Scientist: One residue stands out on this target: a glutamate partway along a helix, with glutamines and greasy side chains for neighbours. What are we working with?

Colleague: The target is 3-oxoacyl-ACP synthase from Aquirufa, possibly just one domain of it. The structures and binding outcomes here are all computed from predicted interfaces; none has been measured.

Target sequence: MKNWIDIKKQLLEEIQLRIEQNIQEAQVAYEQAKESRDSDTKSSAGDKYETGREMMQREMDKCSAVIDQNKHSLQIILKLPSNRSYLQVDKGALIETNMGIYYMLIGLGKMILEQKEYFIISPESPIGELFWAKKVGDKIVLRDQKIQILGIY

Scientist: And the binder we start from, a 79-residue minibinder?

Starting design: SEEQRKAWKHYLKLQKELFERAPEIVVVMVPSGNQAKDLVYHEGGVVPLTFTNEEIQKITPEEFLAEWRKARAEQEAAQ

Predicted starting complex, target first:
Amino acid sequence: MKNWIDIKKQLLEEIQLRIEQNIQEAQVAYEQAKESRDSDTKSSAGDKYETGREMMQREMDKCSAVIDQNKHSLQIILKLPSNRSYLQVDKGALIETNMGIYYMLIGLGKMILEQKEYFIISPESPIGELFWAKKVGDKIVLRDQKIQILGIY
Amino acid sequence: SEEQRKAWKHYLKLQKELFERAPEIVVVMVPSGNQAKDLVYHEGGVVPLTFTNEEIQKITPEEFLAEWRKARAEQEAAQ
């Protein structure tokens, strides 16, 4: 018999750790690119090739986007109400199905907790839209597969 | 370690309290050995803070914010 309240708690803690690690890794990469950009000189290859400074600036922009995306995900997690019952799939619901266990929250993809797989999905994703407002016993169809909802927690 | 696990659980509580009291910042914590290295994102940039695991277990939200503001002022003065 599974304790879904405890599973959700553990899964949320792991999701938050992943998000904070993603931010830290991107921050380190940003700072390394910034240091390289600030110490670099213009290429002697001329106008046809991207300069080292432009490459580093583009890397910094990528890192900034990752940081911003994960900061917003963190705020979503921090705003979640605790201990809510679900009559239908809504943001914050853990969805048990015959094809896996889904968590309607943010678009993180697959996570493994205690050797079991969980799929962390956003309400705005294609599969999130299919699950939205569904109830226990409902079916969705994704890529010619029928997925039946067995529980919502 | 058990001390790291205790520090992490306390940090989750602290972070939620900080979110409620200072919505203008986002605090990120990454455990690093016996320390908690925090990043405080605010409108003007990012300020790093470092606490031992023992310190983070004792610090109040008010004390954390005071340390952040002090570190931000020092960073701005160095520019």
């Amino acid at each position: 018999m599974k304790n879904w309240i405890d599973i959700k708690k553990q899964l949320l803690e792991e999701i938050q750790l992943r998000i904070e690690q993603n931010i830290q890794e991107a921050q380190v990469a940003y700072e390394q690119a910034k240091e390289s950009r600030d110490s670099d000189t213009k290429s002697s290859a001329g106008d046809k090739y991207e300069t080292g400074r432009e490459m580093m600036q583009r890397e910094m922009d990528k890192c900034s986007a990752v940081i911003d995306q994960n900061k917003h995900s963190l705020q979503i997690i921090l705003k979640l109400p605790s201990n809510r019952s679900y009559l239908q799939v809504d943001k914050g619901a853990l969805i048990e199905t015959n094809m896996g266990i889904y968590y309607m929250l943010i678009g993180l993809g697959k996570m493994i907790l205690e050797q079991k797989e969980y799929f962390i999905i956003s309400p705005e994703s294609p599969i999130g839209e299919l699950f939205w407002a569904k109830k226990v016993g409902d079916k969705i169809v994704l890529r010619d597969q029928k997925i039946q909802i067995l529980g919502i927690y | 370690s058990e001390e790291q696990r205790k520090a992490w659980k306390h940090y989750l509580k602290l972070q939620k309290e900080l979110f409620e009291r200072a919505p203008e910042i986002v605090v990120v914590m990454v455990p690093s050995g016996n320390q908690a290295k925090d990043l405080v994102y605010h409108e003007g940039g990012v300020v790093p803070l470092t606490f031992t695991n023992e310190e983070i277990q004792k610090i109040t939200p008010e004390e954390f914010l005071a340390e952040w503001r002090k570190a931000r002022a020092e960073q701005e003065a160095a520019q």

Colleague: The glutamate is the target's Glu20. The binder's Gln15 hydrogen-bonds to it, as does the backbone of the binder's Met29, while Val28 and Val30 pack nearby. The binder's first helix also meets target residues Glu13, Gln16, Leu17, Leu78 and Lys79. Its strands cover Ile23, Gln24, Gln27, Ile67, Lys71 and Gln75.

Scientist: The starting design is the reference, then. After isoleucine 56 to methionine, in the binder's second helix, does it bind more or less avidly?

Colleague: More avidly, by prediction, so Met56 joins the reference. Neither side chain steadily touches the target, so the contacts don't explain the gain directly. Elsewhere, the binder's Trp8 now also packs on Gln16, and its Tyr11 hydrogen-bonds to Glu20 and packs on it.

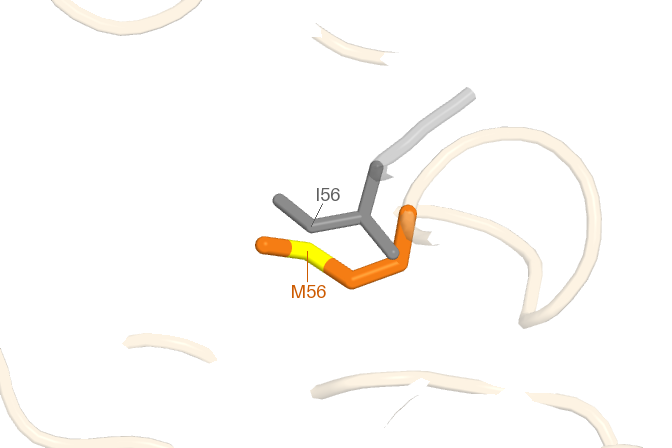
Close-up of isoleucine 56 to methionine, with the old side chain in gray and the new one in orange; no target residue is close enough to be drawn. In every panel, a dashed line is a polar contact in that particular model; the discussion ignores those that don't recur across predictions.

Scientist: Up, down or flat: how does valine 28 to alanine, in the first strand, affect binding?

Colleague: Down, and by a lot, in the prediction. Val28 packs on the target's Glu20 and Ile23. The model doesn't settle on a placement for the variant, so its new contacts can't be read. A likely reason is that alanine is smaller and offers less greasy surface to Ile23. The reference keeps Val28.

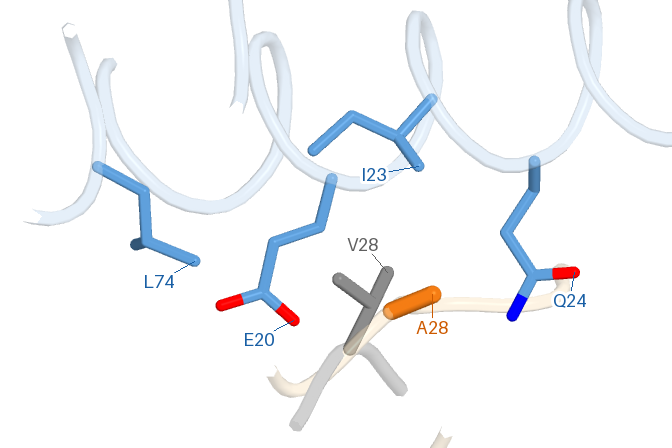
Close-up of valine 28 to alanine, laid onto the earlier design's pose, with target residues Glu20, Ile23, Gln24 and Leu74 in blue.

Scientist: Is binding preserved with leucine 12 to alanine, in the first helix?

Colleague: No, it's predicted to be greatly reduced. Leu12 packs on the target's Glu13 and Gln16, probably against the carbon portions of those side chains, and alanine has less surface to offer them. Again the variant has no dependable modelled pose. Leu12 stays.

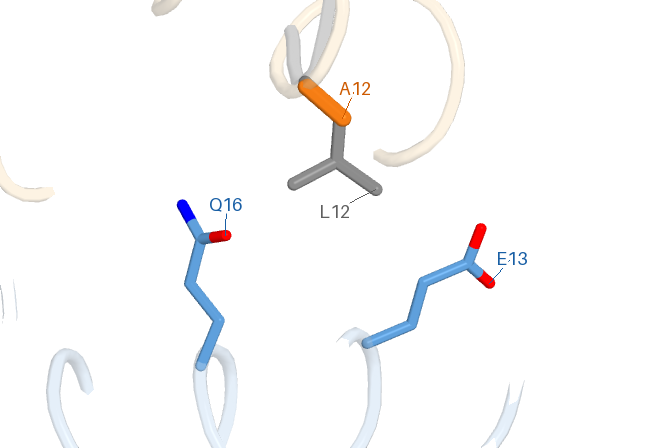
Close-up of leucine 12 to alanine, laid onto the earlier design's pose, with target residues Glu13 and Gln16.

Scientist: Four mutations together now: lysine 9 to leucine, glutamine 15 to leucine, phenylalanine 19 to valine and leucine 39 to phenylalanine. Which direction does binding move?

Colleague: Sharply downward, the model suggests, and the reference is unchanged. Lys9 forms a salt bridge with the target's Glu13, and Gln15 hydrogen-bonds to Gln16 and Glu20 while packing on Leu78. Phe19 packs on Leu78 and Lys79, Leu39 on Gln24 and Gln27. Leucine can't replace the charge at 9 or the hydrogen bonds at 15, which may contribute, but the four can't be separated.

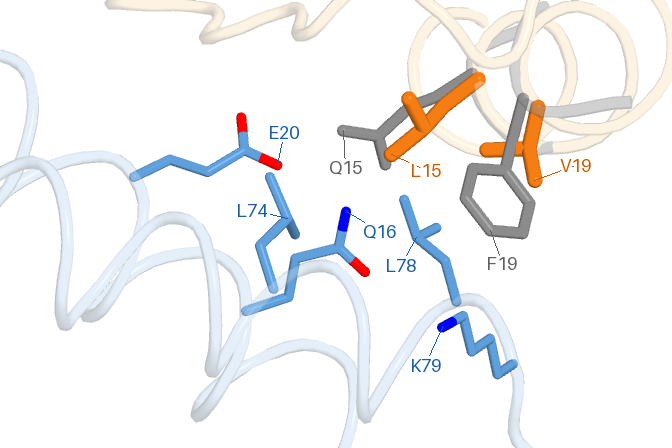
Close-up of glutamine 15 to leucine and phenylalanine 19 to valine, laid onto the earlier design's pose, with target residues Gln16, Glu20, Leu74, Leu78 and Lys79.

Scientist: Could valine 30 to alanine, alone, weaken the interaction?

Colleague: Yes, it likely weakens it severely. Val30 packs on the target's Glu20, Gln21 and Gln24. Alanine is smaller, but those contacts don't show why so modest a trim should cost so much, and the variant's own interface is unresolved. Val30 stays for now.

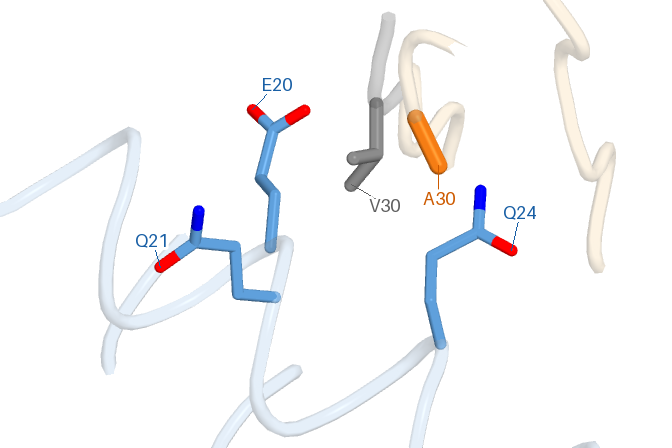
Close-up of valine 30 to alanine, laid onto the earlier design's pose, with target residues Glu20, Gln21 and Gln24.

Scientist: Next, glutamine 15 to threonine, valine 26 to glycine, valine 30 to threonine and valine 46 to threonine. More or less avid?

Colleague: Far less avid, as predicted, so none is kept. Val26 packs on the target's Lys71, and Val46 only grazes Gln27 and Glu31. Glycine has no side chain to cover Lys71, one plausible loss among four that can't be told apart.

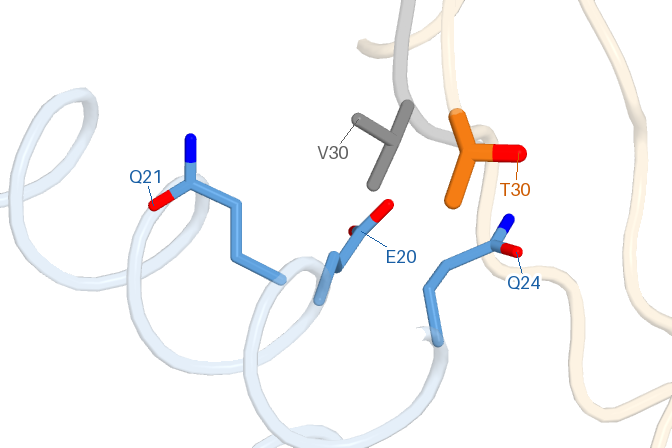
Close-up of valine 30 to threonine, laid onto the earlier design's pose, with target residues Glu20, Gln21 and Gln24.

Scientist: Up, down or flat for phenylalanine 19 to tryptophan, leucine 39 to glutamate, tyrosine 41 to valine and valine 46 to proline?

Colleague: Steeply down, by the model's estimate; the reference stands. Tyr41 packs on the target's Ile23, Gln27, Ile67 and Lys71, and hydrogen-bonds to Gln27. Valine's side chain can't make that hydrogen bond, which may be part of the trouble. The other three mutations could matter just as much.

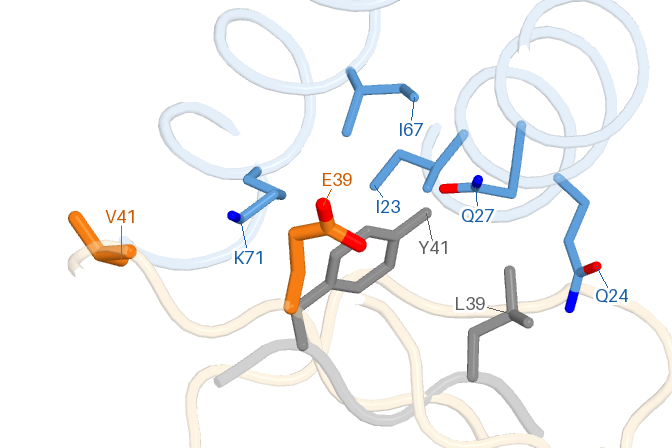
Close-up of leucine 39 to glutamate and tyrosine 41 to valine, laid onto the earlier design's pose, with target residues Ile23, Gln24, Gln27, Ile67 and Lys71.

Scientist: Is binding preserved with tyrosine 11 to leucine, phenylalanine 19 to methionine, valine 30 to isoleucine and valine 46 to methionine?

Colleague: No, a large reduction is predicted, and all four are dropped. Tyr11 both hydrogen-bonds to Glu20 and packs on it. Leucine can do only the second, a possible cause, though this variant doesn't isolate it.

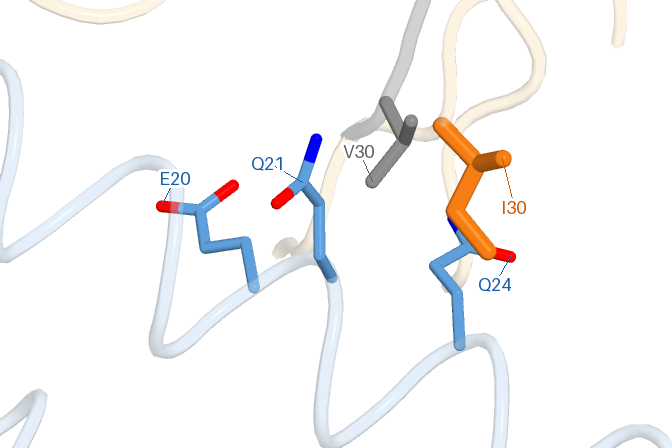
Close-up of valine 30 to isoleucine, laid onto the earlier design's pose, with target residues Glu20, Gln21 and Gln24.

Scientist: Which direction does binding move with glutamine 15 to serine, on its own?

Colleague: Upward, in the prediction, and Ser15 enters the reference. Serine keeps the hydrogen bond to the target's Gln16 but gives up Glu20 and Leu78. Meanwhile the neighbouring Lys16 side chain gains hydrogen bonds to the backbone of Leu78 and Leu80, and Phe19 adds packing on Gln75. Perhaps the smaller residue leaves its neighbours more room. One contact goes: the backbone hydrogen bond from the binder's Lys37 to Gln24.

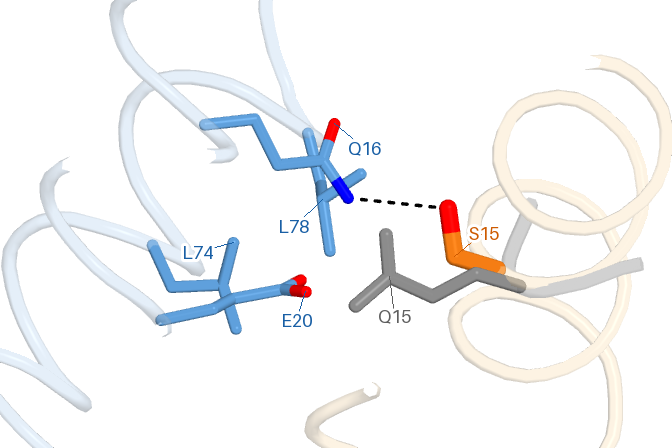
Close-up of glutamine 15 to serine, with target residues Gln16, Glu20, Leu74 and Leu78.

Scientist: Could valine 28 to alanine, valine 30 to alanine and arginine 72 to lysine together weaken the interaction?

Colleague: Yes, probably by a wide margin, so the reference doesn't change. Val28 still packs on Glu20 and Ile23, Val30 now only on Gln24, and Arg72 has no steady contact. Lost greasy surface at 28 fits the earlier single mutation, but the shares of the other two are unknown.

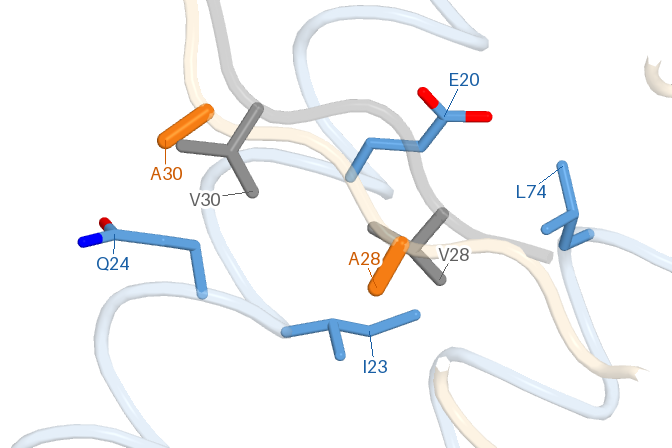
Close-up of valine 28 to alanine and valine 30 to alanine, laid onto the earlier design's pose, with target residues Glu20, Ile23, Gln24 and Leu74.

Scientist: Tryptophan 8 to arginine, serine 15 back to glutamine, valine 28 to isoleucine and valine 30 to arginine: more or less avid?

Colleague: Much less avid, it's predicted, and none is adopted. Trp8 packs on the target's Leu17. Arginine is charged and lacks the aromatic rings, so it probably suits that greasy neighbour less well. The bundle leaves the blame unassigned.

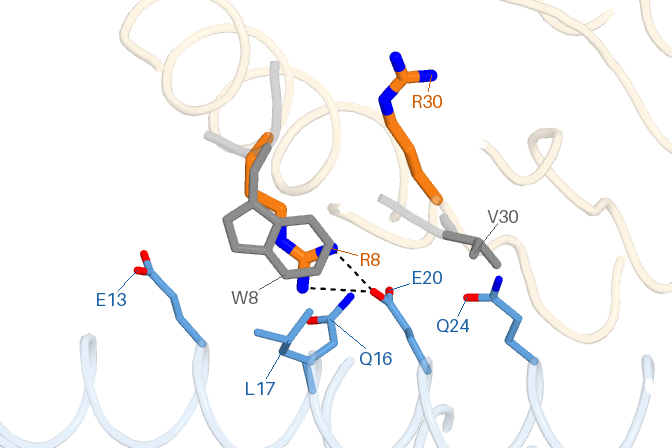
Close-up of tryptophan 8 to arginine and valine 30 to arginine, with target residues Glu13, Gln16, Leu17, Glu20 and Gln24.

Scientist: Up, down or flat for aspartate 38 to tyrosine, in the second strand?

Colleague: Down, with a large predicted loss, so Asp38 stays. Neither side chain steadily touches the target. The modelled pose shifts, though, and Trp8 no longer packs on Leu17. Why a change at 38 should do that, the contacts don't say.

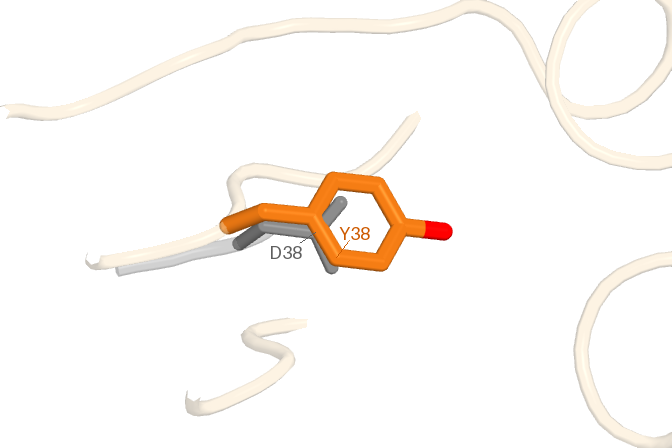
Close-up of aspartate 38 to tyrosine; no target residue is close enough to be drawn.

Scientist: Is binding preserved with serine 15 to tyrosine, lysine 16 to arginine and leucine 39 to threonine?

Colleague: No, it's expected to fall heavily, and the reference keeps all three residues. Tyrosine is far bulkier than serine and may crowd the spot by Gln16. Threonine is also less greasy than the leucine that packs on Gln27. Nothing here shows which mutation matters most.

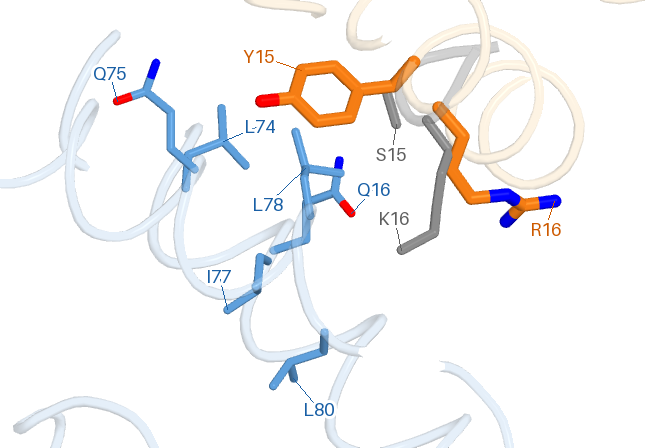
Close-up of lysine 16 to arginine and serine 15 to tyrosine, laid onto the earlier design's pose, with target residues Gln16, Leu74, Gln75, Ile77, Leu78 and Leu80.

Scientist: Which way does binding go with tyrosine 11 to phenylalanine, valine 30 to methionine and tyrosine 41 to aspartate?

Colleague: Strongly downward, on the model's reckoning, and nothing carries over. Phenylalanine keeps the ring at 11 but has no hydroxyl, so its side chain can't hydrogen-bond to Glu20. That may hurt, but so may losing Tyr41's ring or altering position 30.

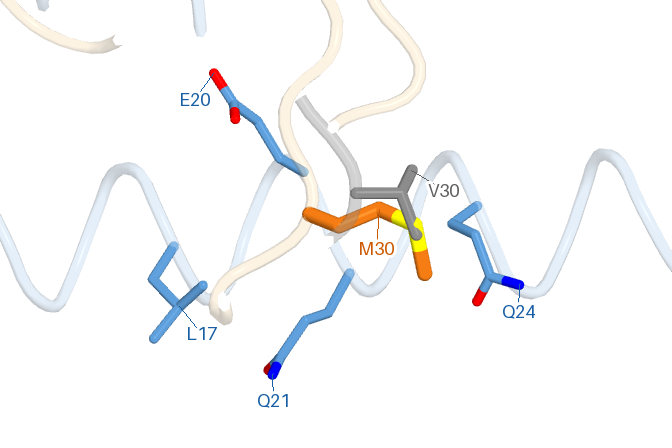
Close-up of valine 30 to methionine, laid onto the earlier design's pose, with target residues Leu17, Glu20, Gln21 and Gln24.

Scientist: Could tyrosine 11 to histidine, serine 15 to aspartate, phenylalanine 19 to asparagine and valine 46 to lysine weaken the interaction?

Colleague: Yes, the prediction is a marked weakening, and the reference holds. Phe19 packs on the target's Gln75, Leu78 and Lys79. Asparagine is polar and has no ring, so it's probably a poor partner for Leu78. The other three remain possible contributors.

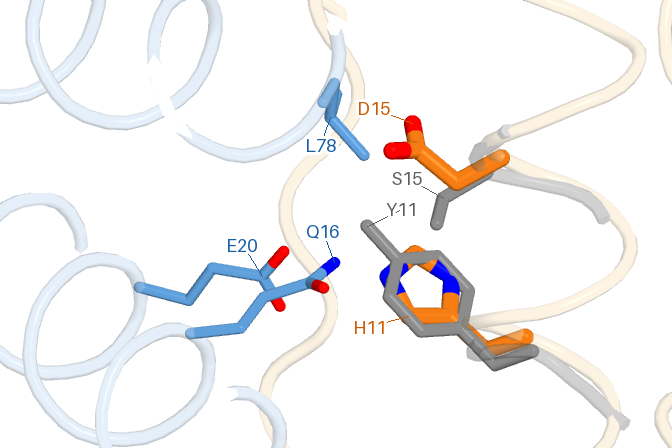
Close-up of tyrosine 11 to histidine and serine 15 to aspartate, laid onto the earlier design's pose, with target residues Gln16, Glu20 and Leu78.

Scientist: Now glutamate 3 to leucine, tyrosine 11 to histidine, lysine 13 to alanine and lysine 16 to arginine. More or less avid?

Colleague: More avid, by prediction, and all four join the reference. His11 keeps both the hydrogen bond to Glu20 and the packing on it. Arg16 hydrogen-bonds to the backbone of Ile77 as well as Leu78 and Leu80, and packs on Leu78. Arginine's longer, still positive side chain may help there. Positions 3 and 13 have no steady contact before or after, and the gain can't be divided among the four.

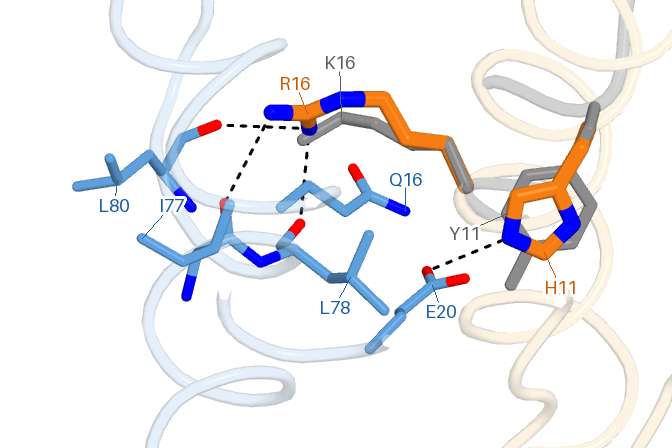
Close-up of lysine 16 to arginine and tyrosine 11 to histidine, with target residues Gln16, Glu20, Ile77, Leu78 and Leu80.

Scientist: Up, down or flat for valine 30 to alanine, aspartate 38 to tyrosine and tryptophan 68 to phenylalanine?

Colleague: Up, the model predicts, so all three are carried forward. Ala30 still packs on the target's Gln24, and Tyr38 lightly brushes it. Val28 and Leu39 now pack on Gln24 too, and Lys37's backbone hydrogen bond to it returns. Position 68 has no steady contact. The first two mutations each lose heavily alone on earlier references, so their effect seems to depend on context; the contacts don't show what makes the difference.

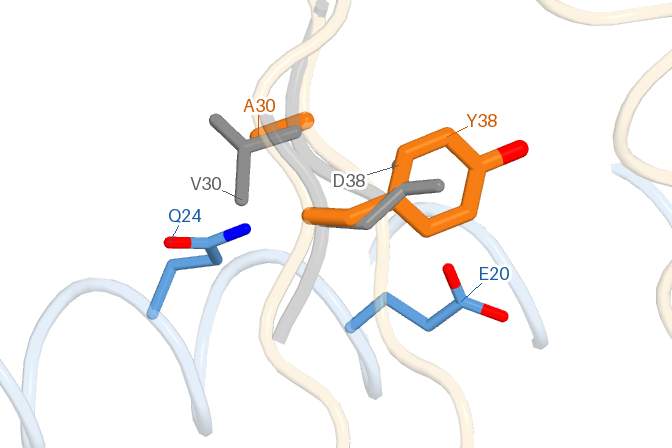
Close-up of valine 30 to alanine and aspartate 38 to tyrosine, with target residues Glu20 and Gln24.

Scientist: Which design is the overall best?

Colleague: That last variant, with a predicted interface far stronger than the starting design's.

Final design: SELQRKAWKHHLALSRELFERAPEIVVVMAPSGNQAKYLVYHEGGVVPLTFTNEEMQKITPEEFLAEFRKARAEQEAAQ

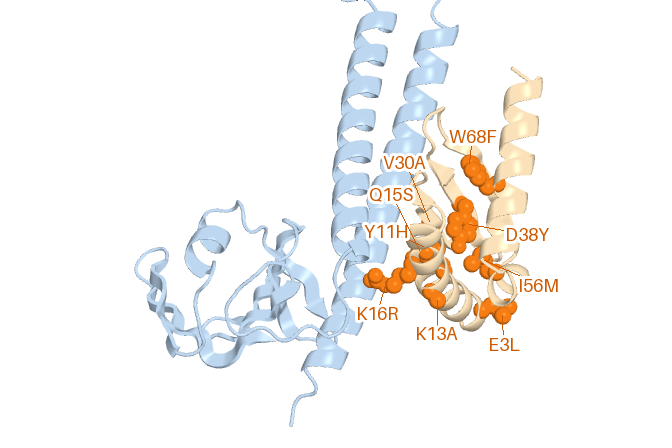
The whole final complex, with the target in pale blue, the binder in pale orange, and the side chains that differ from the start as orange spheres.

Scientist: So what does this target want from a binder?

Colleague: The predictions favor greasy side chains at 12 and 28: leucine by Glu13 and Gln16, valine by Glu20, Ile23 and Gln24. Cutting either to alanine is costly by itself. They also favor small, polar serine at 15 over glutamine, again from a single mutation.

Other lessons are less certain, because the mutations come in groups. Tryptophan at 8, phenylalanine at 19, leucine at 39 and tyrosine at 41 all pack on the target in the best design, and every variant replacing one of them loses. Position 11 seems to want a side chain that can both hydrogen-bond to Glu20 and pack on it; tyrosine and histidine do. Position 16 suits a long, positive side chain that reaches the backbone at Leu78, and lysine 9 pairs with Glu13.

Scientist: And what should a designer avoid?

Colleague: Trimming 12 or 28, and, more tentatively, putting bulk at 15 or giving up the aromatic residues at 8, 19 and 41. Don't treat 30 or 38 as settled by one result either: alanine and tyrosine there lose alone, yet sit in the best design. Retest such mutations whenever the reference changes.